Reshaping a minibinder against a sigma-70 region 2 protein

The surface our binder covers combines exposed hydrophobic side chains, many of them on helices, with charged patches that include an acidic stretch near the C-terminus. It belongs to an RNA polymerase sigma-70 region 2 domain-containing protein from Eubacteriales. The binder has 83 residues, arranged as two helices joined by a loop.

Here is the target: MTDDEKIIDMFFERSEQGIRELDMKYGKICHNLSYNIVNNRQDAEECVNDAYLGAWNAIPPVRPNPLLAYIVKIVRNISLKIYWRKEAAKRSGHYKIALEEIEGCIADRKTVEDEIEARELARIIAGF

And here is the starting binder: SDEAIIEFYKGEIAQSKAEIAENKKEAESLLAKLEKAPKNGESNSKSAKSYKSQILELIYEMSIIAKVKGQLQDLLEEVEARQ

The two are predicted to dock like this:
């Protein structure tokens, strides 16, 4: 396995071999994490590839330590965005996940903003 | 090693908790501003609608982060069970 610092050096040198080395070393962990979020093998592969592109665009100048923590954070964030996008597409609302707890308030409306009261927001926030 | 993986997952879980706490604090600040908006108005304060939208976005983000935290906790338990 290639050392993490050498992988990062490849990114600084703009050598695409750095992406292949990253995938060889951490790809299984990244893919498993993404699959646990999106529950779809092809979507997980897409999320992981997008994360590698994100790392490619951030390194340089970022020099992450530890590299595993850095890449997993990007994979998680991208996987959550894809998961959210697919859920929104199913029901045509961008805030549906959080609103499942107050579904009766927004059954036929596109924006809960006009109907939800401050005390309902306070109750939801306090539950976190 | 499994010990390194365990420490890594614990760190990610802690980071998720910190992100939720930060968003919660921001949502509470916006809620306080919403509660101070003009009472009658509803003429409608564009500020009040803006605060509600921002709070809902923070709630959605916290919900997503909480789901990821739960998945990381499951992964951590799986690795710990192998020891």
């Amino acid at each position: 396995m290639t050392d993490d610092e050498k992988i990062i050096d490849m990114f600084f040198e703009r050598s695409e071999q750095g992406i292949r080395e990253l995938d060889m070393k951490y790809g299984k962990i990244c893919h498993n994490l993404s699959y646990n979020i999106v529950n779809n093998r092809q979507d997980a592969e897409e999320c992981v590839n997008d994360a590698y592109l994100g790392a490619w665009n951030a390194i340089p100048p970022v020099r992450p330590n530890p590299l595993l923590a850095y890449i997993v954070k990007i994979v998680r964030n991208i996987s959550l965005k894809i998961y959210w996008r697919k859920e929104a597409a199913k029901r045509s609302g961008h805030y549906k996940i959080a609103l499942e707890e107050i579904e009766g308030c927004i059954a036929d409306r596109k924006t809960v903003e006009d109907e939800i009261e401050a005390r309902e927001l306070a109750r939801i926030i306090a539950g976190f | 090693s499994d010990e390194a993986i365990i420490e890594f997952y614990k760190g990610e879980i802690a980071q998720s908790k910190a992100e939720i706490a930060e968003n919660k604090k921001e949502a509470e600040s916006l809620l306080a501003k919403l509660e101070k908006a003009p009472k009658n108005g509803e003429s409608n304060s564009k500020s009040a609608k803006s605060y509600k939208s921002q709070i809902l976005e923070l709630i959605y983000e916290m919900s997503i982060i909480a789901k990821v935290k739960g998945q990381l906790q499951d992964l951590l338990e799986e690795v710990e069970a192998r020891q």

At the outset, the binder's first helix lays F8 against target L68, A69 and V72, and pairs E12 and E19 with target R76. Both helices meet the target's C-terminal end around I125 and F128.

Every structure and outcome here is computed rather than measured, with each effect judged by comparing predicted interfaces. Each mutant is built on the best design so far, which we call the baseline, and replacements always refer to the binder.

1. We begin with E12F and Y60K. This mutant's predicted affinity probably sinks below the baseline. Binder E12 had a salt bridge to target R76, and binder Y60 lay against target H94, Y95 and A98. Giving these up may be costly, but the mutant has no reliable pose to show what takes their place.

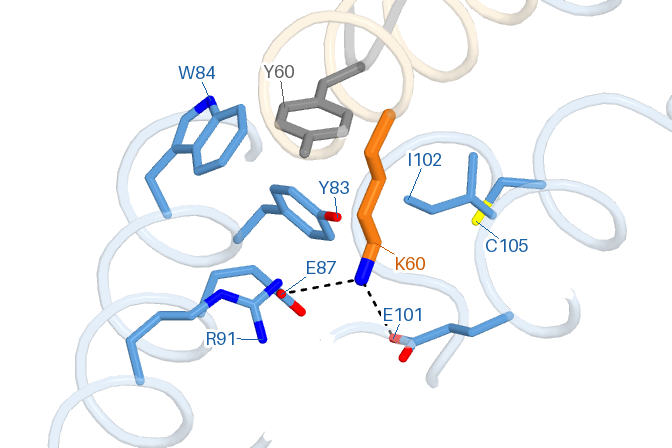
Y60K near target Y83, W84, E87 and R91, with the old side chain gray, the new one orange and target residues blue. Throughout, dashed lines are the polar contacts of just the one model drawn; only those that persist from model to model count as bonds in the text.

2. It seems that A27M, E28L and K49L, placed in the baseline, are unfavorable to predicted binding. Binder A27 and E28 rested on target I125, while binder K49 paired with target D114. Leucine cannot keep that salt bridge, though the new pose is too uncertain to establish a cause.

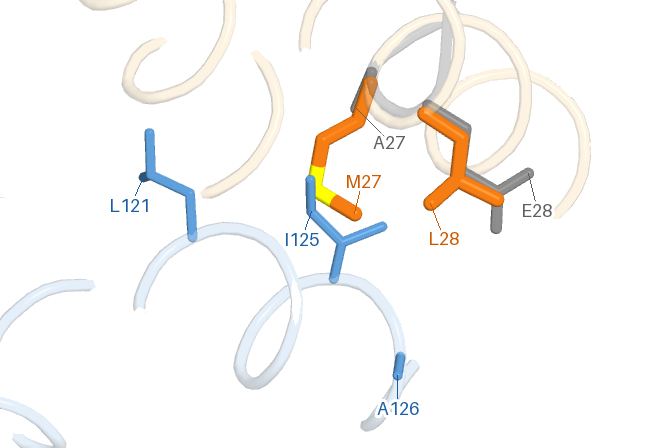
A27M and E28L laid onto the earlier pose, beside target L121, I125 and A126.

3. When L34Y, Y60K and Q71F are applied, modelled contact with the target should strengthen. Binder Y34 keeps the contact with target A118, and binder K60 trades the tyrosine's contacts for a salt bridge to target E87. Where binder Q71 only grazed target N36, phenylalanine meets target N32 and L33. Both charge pairing and nonpolar burial may help, and we carry all three replacements forward.

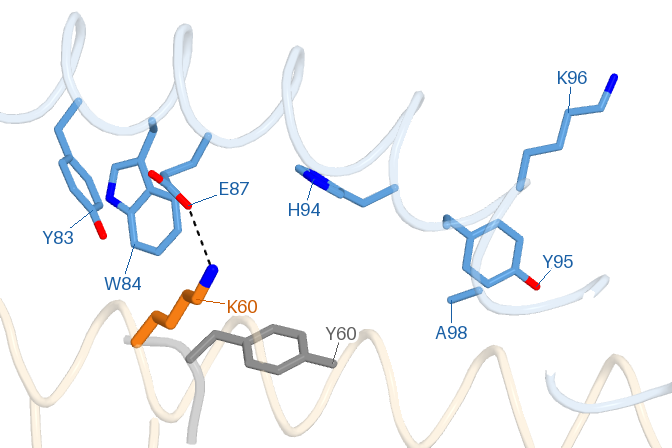
Y60K among target W84, E87, H94, Y95 and A98.

4. With E12F, P38I and L72I, predicted affinity probably rises above the baseline. Binder position 12 exchanges a salt bridge, by now with target K73, for hydrophobic contact with target V72. Binder I38 reaches target D114 and E115, where proline had no stable partner, and may also steady the helix. Binder position 72 makes no lasting contact either way. This becomes the baseline.

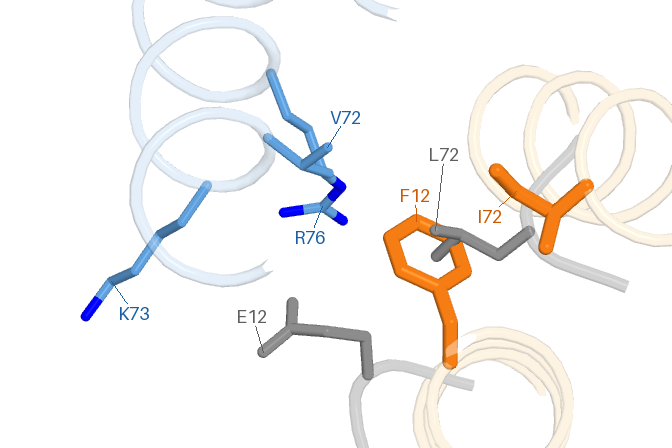
E12F and L72I, with target V72, K73 and R76.

5. Y9E and V68A appear unfavorable to predicted binding. The binder adopts a different pose, its position 9 leaving target L68 for a salt bridge with target R76. Binder V68 had covered target L33 and I37, whereas alanine meets target I29. The new charge pair may not repay the lost hydrophobic bulk.

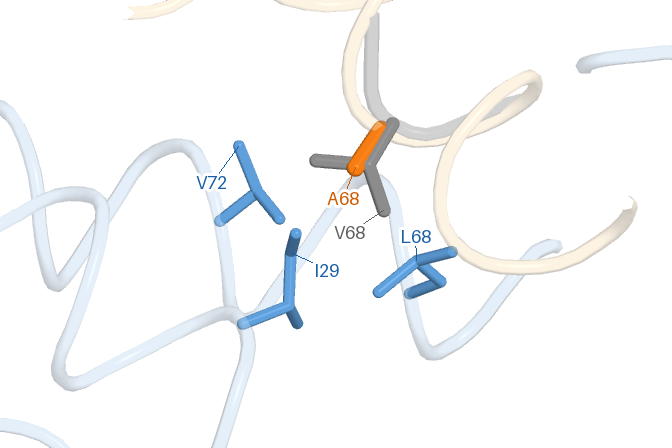
V68A near target I29, L68 and V72, with the old binder laid onto the new pose.

6. Apply K52L, K60R and E61D, and the modelled association should weaken. Binder L52 still touches target E117 but cannot pair with its charge. Binder R60 loses the bridge to target E87 and lies against target W84, close to the positive R91. Binder D61 also meets that tryptophan. Poorer electrostatics is a plausible explanation.

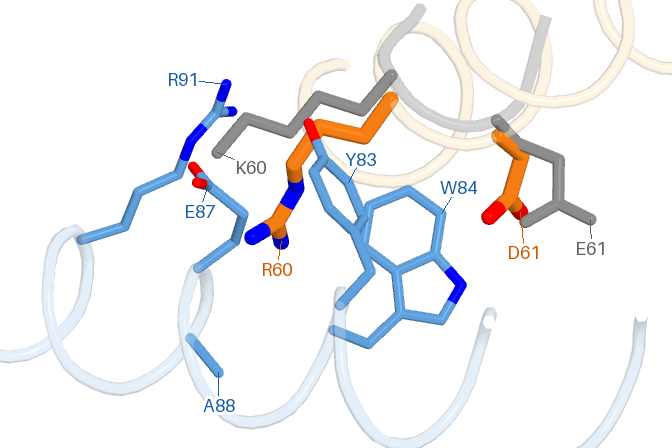
K60R and E61D beside target W84, E87 and R91.

7. The K24Q, E57L and F71S mutant's computed affinity probably falls below the baseline. Binder S71 hydrogen-bonds to target N36 but gives up the ring's contacts with target N32 and L33. Binder Q24 still bonds to the target backbone, with less packing, and binder L57 only skims target W84. Thinner packing seems to be the common thread.

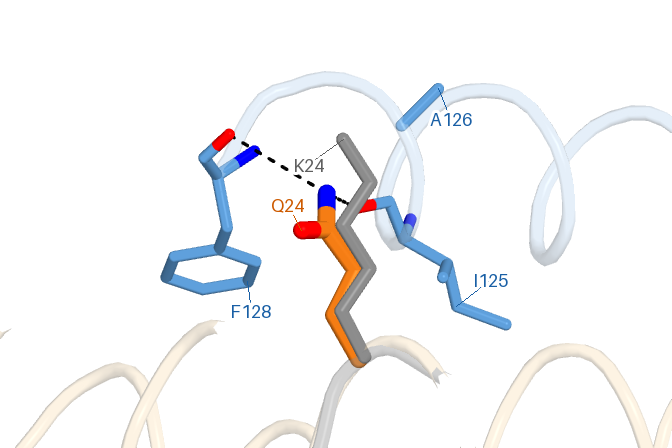
K24Q near target I125, A126 and F128, with the old binder laid onto the new pose.

8. It seems that N44K and F71Y are highly favorable to predicted binding. In the binder's loop, N44 hardly reached target K110, whereas lysine forms a salt bridge with target D114. Binder Y71 keeps the ring's contacts, extends to target I29 and hydrogen-bonds to target N32. Either could account for the large gain, and we keep both.

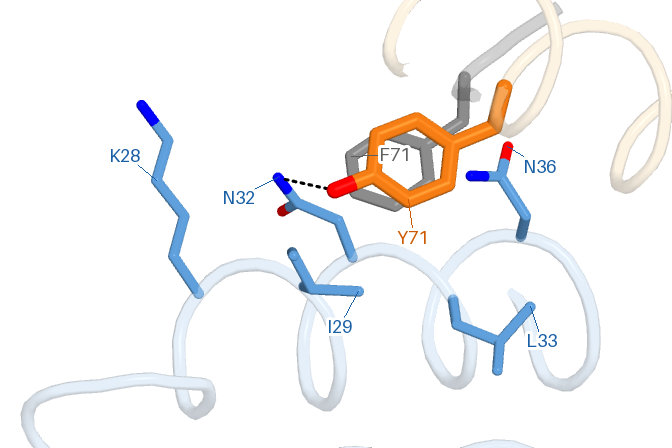
F71Y beside target I29, N32 and L33.

9. When E57T, E61P and Y71Q are applied, modelled binding should weaken sharply. Binder position 57 drops from a salt bridge to a hydrogen bond with target R91. Binder Q71 finds hydrogen bonds, including to target N36, but offers no aromatic surface. Binder P61 touches target W84, yet proline lacks a backbone NH and may distort the second helix.

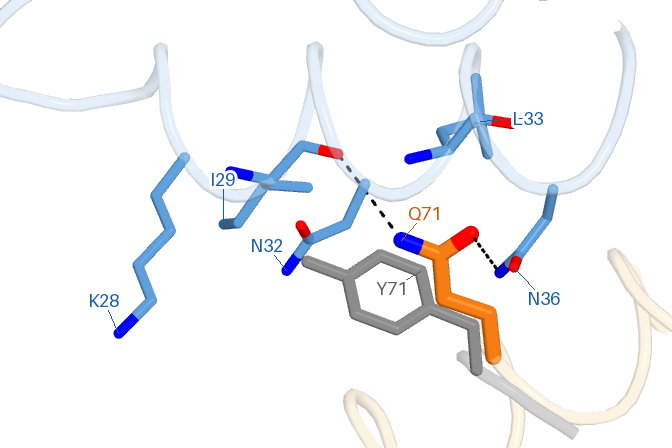
Y71Q beside target I29, N32, L33 and N36.

10. With A4T, F8E and S53T, predicted affinity probably climbs above the baseline. The pose shifts, and binder T4 gains contact with target D3. Binder E8 pairs with target K25 and bonds to the backbone of target D4, despite the nearby negative charges of D3 and D4. Binder F12 takes over target L68 and A69 from the departed F8, which may be why that ring can be spared. Binder position 53 still has no stable partner. All three replacements stay.

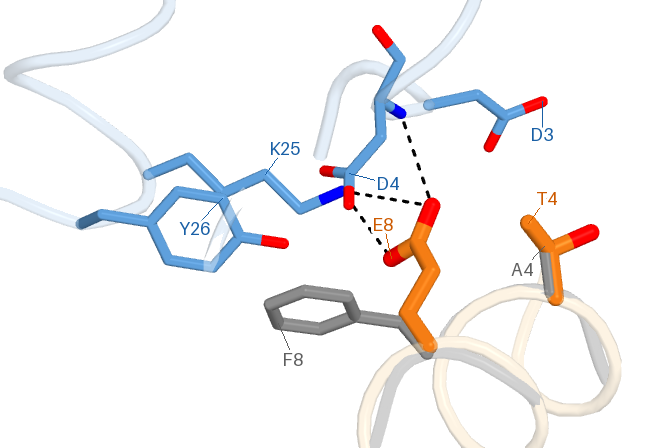
F8E and A4T near target D3, D4 and K25, with the old binder laid onto the new pose.

11. F12L, E28M and K52P look strongly unfavorable to predicted binding. In a shifted pose, binder L12 holds target V72 but not L68 or A69, while binder M28 stays on target I125. Binder P52 loses the salt bridge to target E117 and may strain its helix, so several causes are possible.

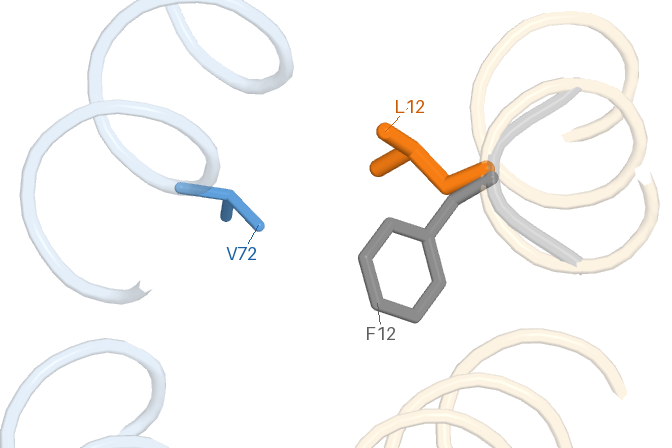
F12L beside target V72, with the old binder laid onto the new pose.

12. With F12Y, L31Q and L56F applied, modelled binding should weaken greatly. Binder F12 and L31 occupied nonpolar patches around target V72 and A122, respectively, and binder L56 just brushed target W84 and L121. Polar groups may suit those two patches poorly, but no dependable pose emerges to support that reading.

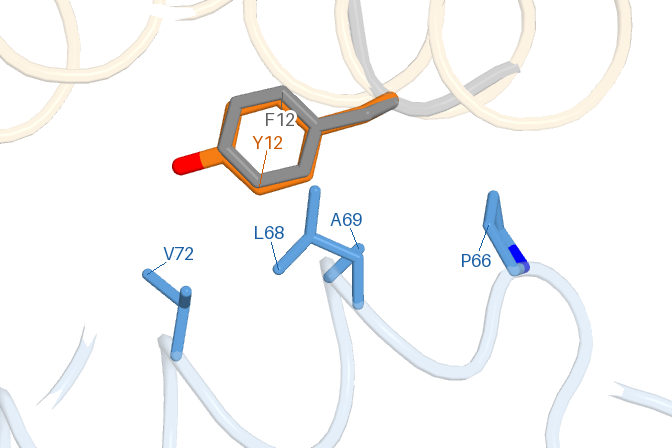
F12Y laid onto the earlier pose, near target P66, L68, A69 and V72.

13. The E8D, S43Q and K52E mutant's predicted affinity probably sinks far below the baseline. The binder sits differently, and its D8 has no lasting partner. Binder position 43 moves from target D114 to R85 and A88, and binder position 52 from target E117 to R91 and Y95. Reversing a charge that faced the acidic stretch may drive the rearrangement.

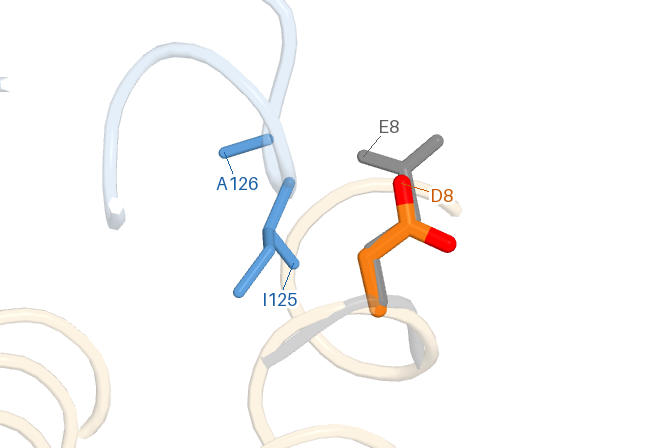
E8D with target I125 and A126, the old binder laid onto the new pose.

14. It seems that E19D, K60S and Y71M are very unfavorable to predicted binding. Binder D19 loses the salt bridges to target K73 and R76, and binder S60 loses the lysine's contacts with target Y83 and W84. Both side chains are presumably too short. Binder M71 keeps target I29 and adds N32.

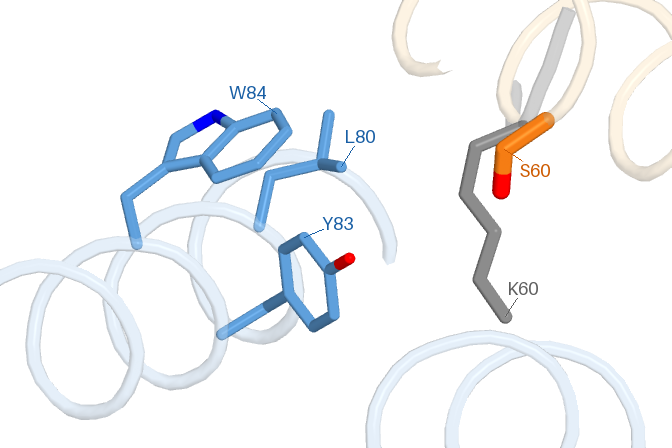
K60S near target L80, Y83 and W84.

15. When E8F, F12E and I38P restore three starting residues, modelled binding should weaken markedly. The pose shifts, with binder F8 on target A69 and V72 and binder E12 paired with target K73. Binder P38 lets go of target D114. The ring may serve better at position 12 than at 8, though the proline prevents a clean comparison.

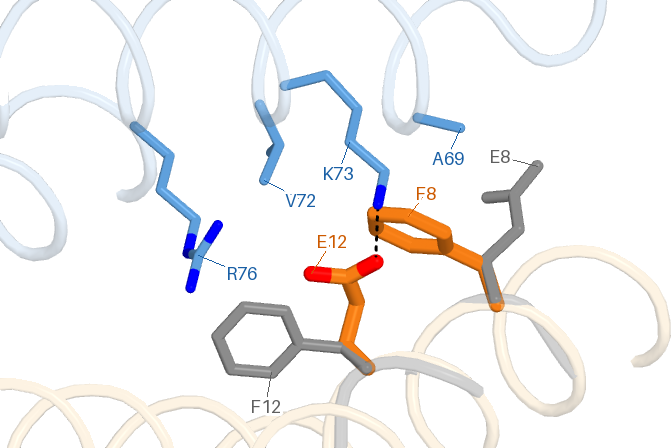
E8F and F12E near target A69, V72 and K73, with the old binder laid onto the new pose.

16. With I64V and Y71F, predicted affinity probably stays level with the baseline, which we retain. Binder V64 keeps target I37 and R76 but loses L80. Either ring at binder position 71 rests on target I29. The tyrosine's earlier hydrogen bond is already absent from this baseline, which may explain why its hydroxyl seems dispensable.

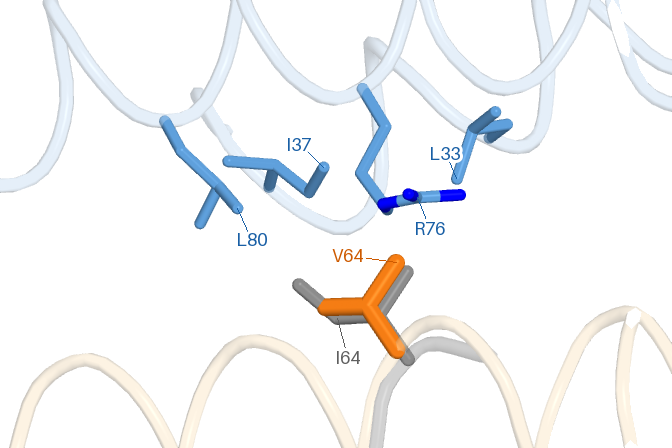
I64V among target L33, I37, R76 and L80.

17. Q15Y, K52N and V68I appear unfavorable to computed binding. Binder Y15 extends from target A69 to P66, and binder I68 settles against target L33 and V72, where valine made only glancing contacts. But binder N52 reduces the salt bridge with target E117 to a hydrogen bond, and binder E61 loses target R76. The lost charge pairs may outweigh the added packing.

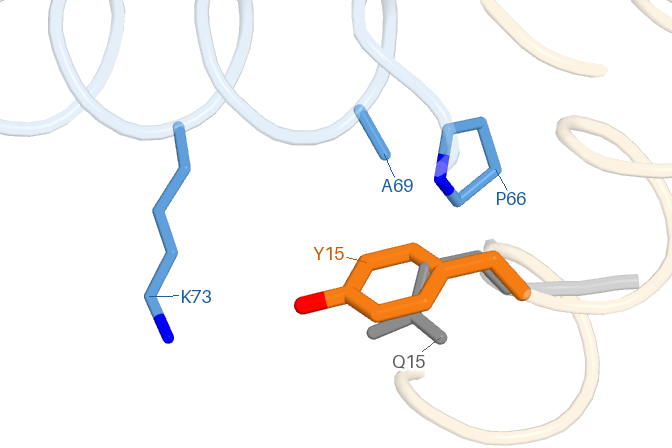
Q15Y beside target P66, A69 and K73.

18. Apply E8D, E28P and S63K, and modelled contact should weaken. Binder D8 remains near the negative target D4 without the compensating bridge to target K25. Binder P28 loses target I125 and may disturb the first helix. Closer contact between binder K63 and target F128 apparently does not make up the difference.

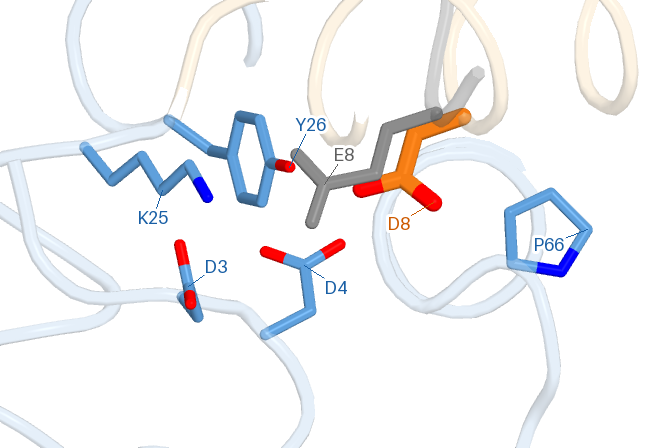
E8D among target D3, D4, K25 and P66.

19. The T4V, E19P and Y34W mutant's predicted affinity probably drops far below the baseline. Binder V4 leaves target D3, and binder W34 keeps target A118 but loses the hydrogen bond to target E117. Binder P19 forfeits the bridges to target K73 and R76 while putting proline inside a helix. Each loss could contribute.

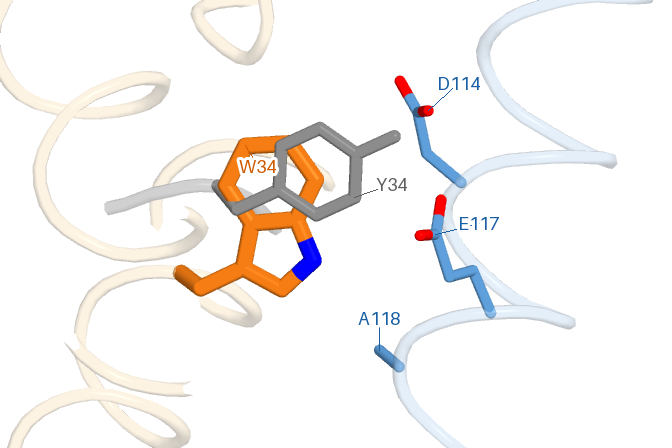
Y34W beside target D114, E117 and A118.

The best design overall is mutant 10, which is predicted to bind far better than the start. It carries A4T, F8E, E12F, L34Y, P38I, N44K, S53T, Y60K, Q71Y and L72I.

Here is its sequence: SDETIIEEYKGFIAQSKAEIAENKKEAESLLAKYEKAIKNGESKSKSAKSYKTQILELIKEMSIIAKVKGYIQDLLEEVEARQ

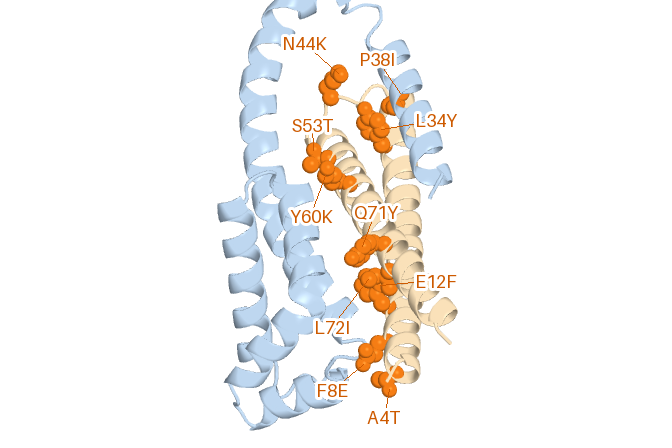
The whole final complex, with the target pale blue, the binder pale orange and side chains that differ from the start as orange spheres.

So what does this target want? Because replacements came in groups, each preference is an inference. The predictions favor hydrophobic anchors along both binder helices: phenylalanine at 12 over target L68, A69 and V72, leucine at 31 against target A118, A122 and I125, and either phenylalanine or tyrosine at 71 beside target I29. Binder I55, I59 and M62 cover the target's nonpolar C-terminal end, and isoleucine or valine at binder position 64 meets target I37.

Around these anchors, the predictions favor complementary charges with enough reach. That means binder lysines at 44 and 52 for target D114 and E117, glutamate at binder position 8 for target K25, and glutamates at binder positions 19 and 61 for the basic patch of target K73 and R76. Binder Y34 offers target E117 a hydrogen bond, and the long binder K60 lies along target Y83 and W84.

The predictions disfavor designs that put proline in the binder's helices, shorten its glutamates at 8 or 19, remove its positive charge at 52, or make its hydrophobic anchors small or strongly polar.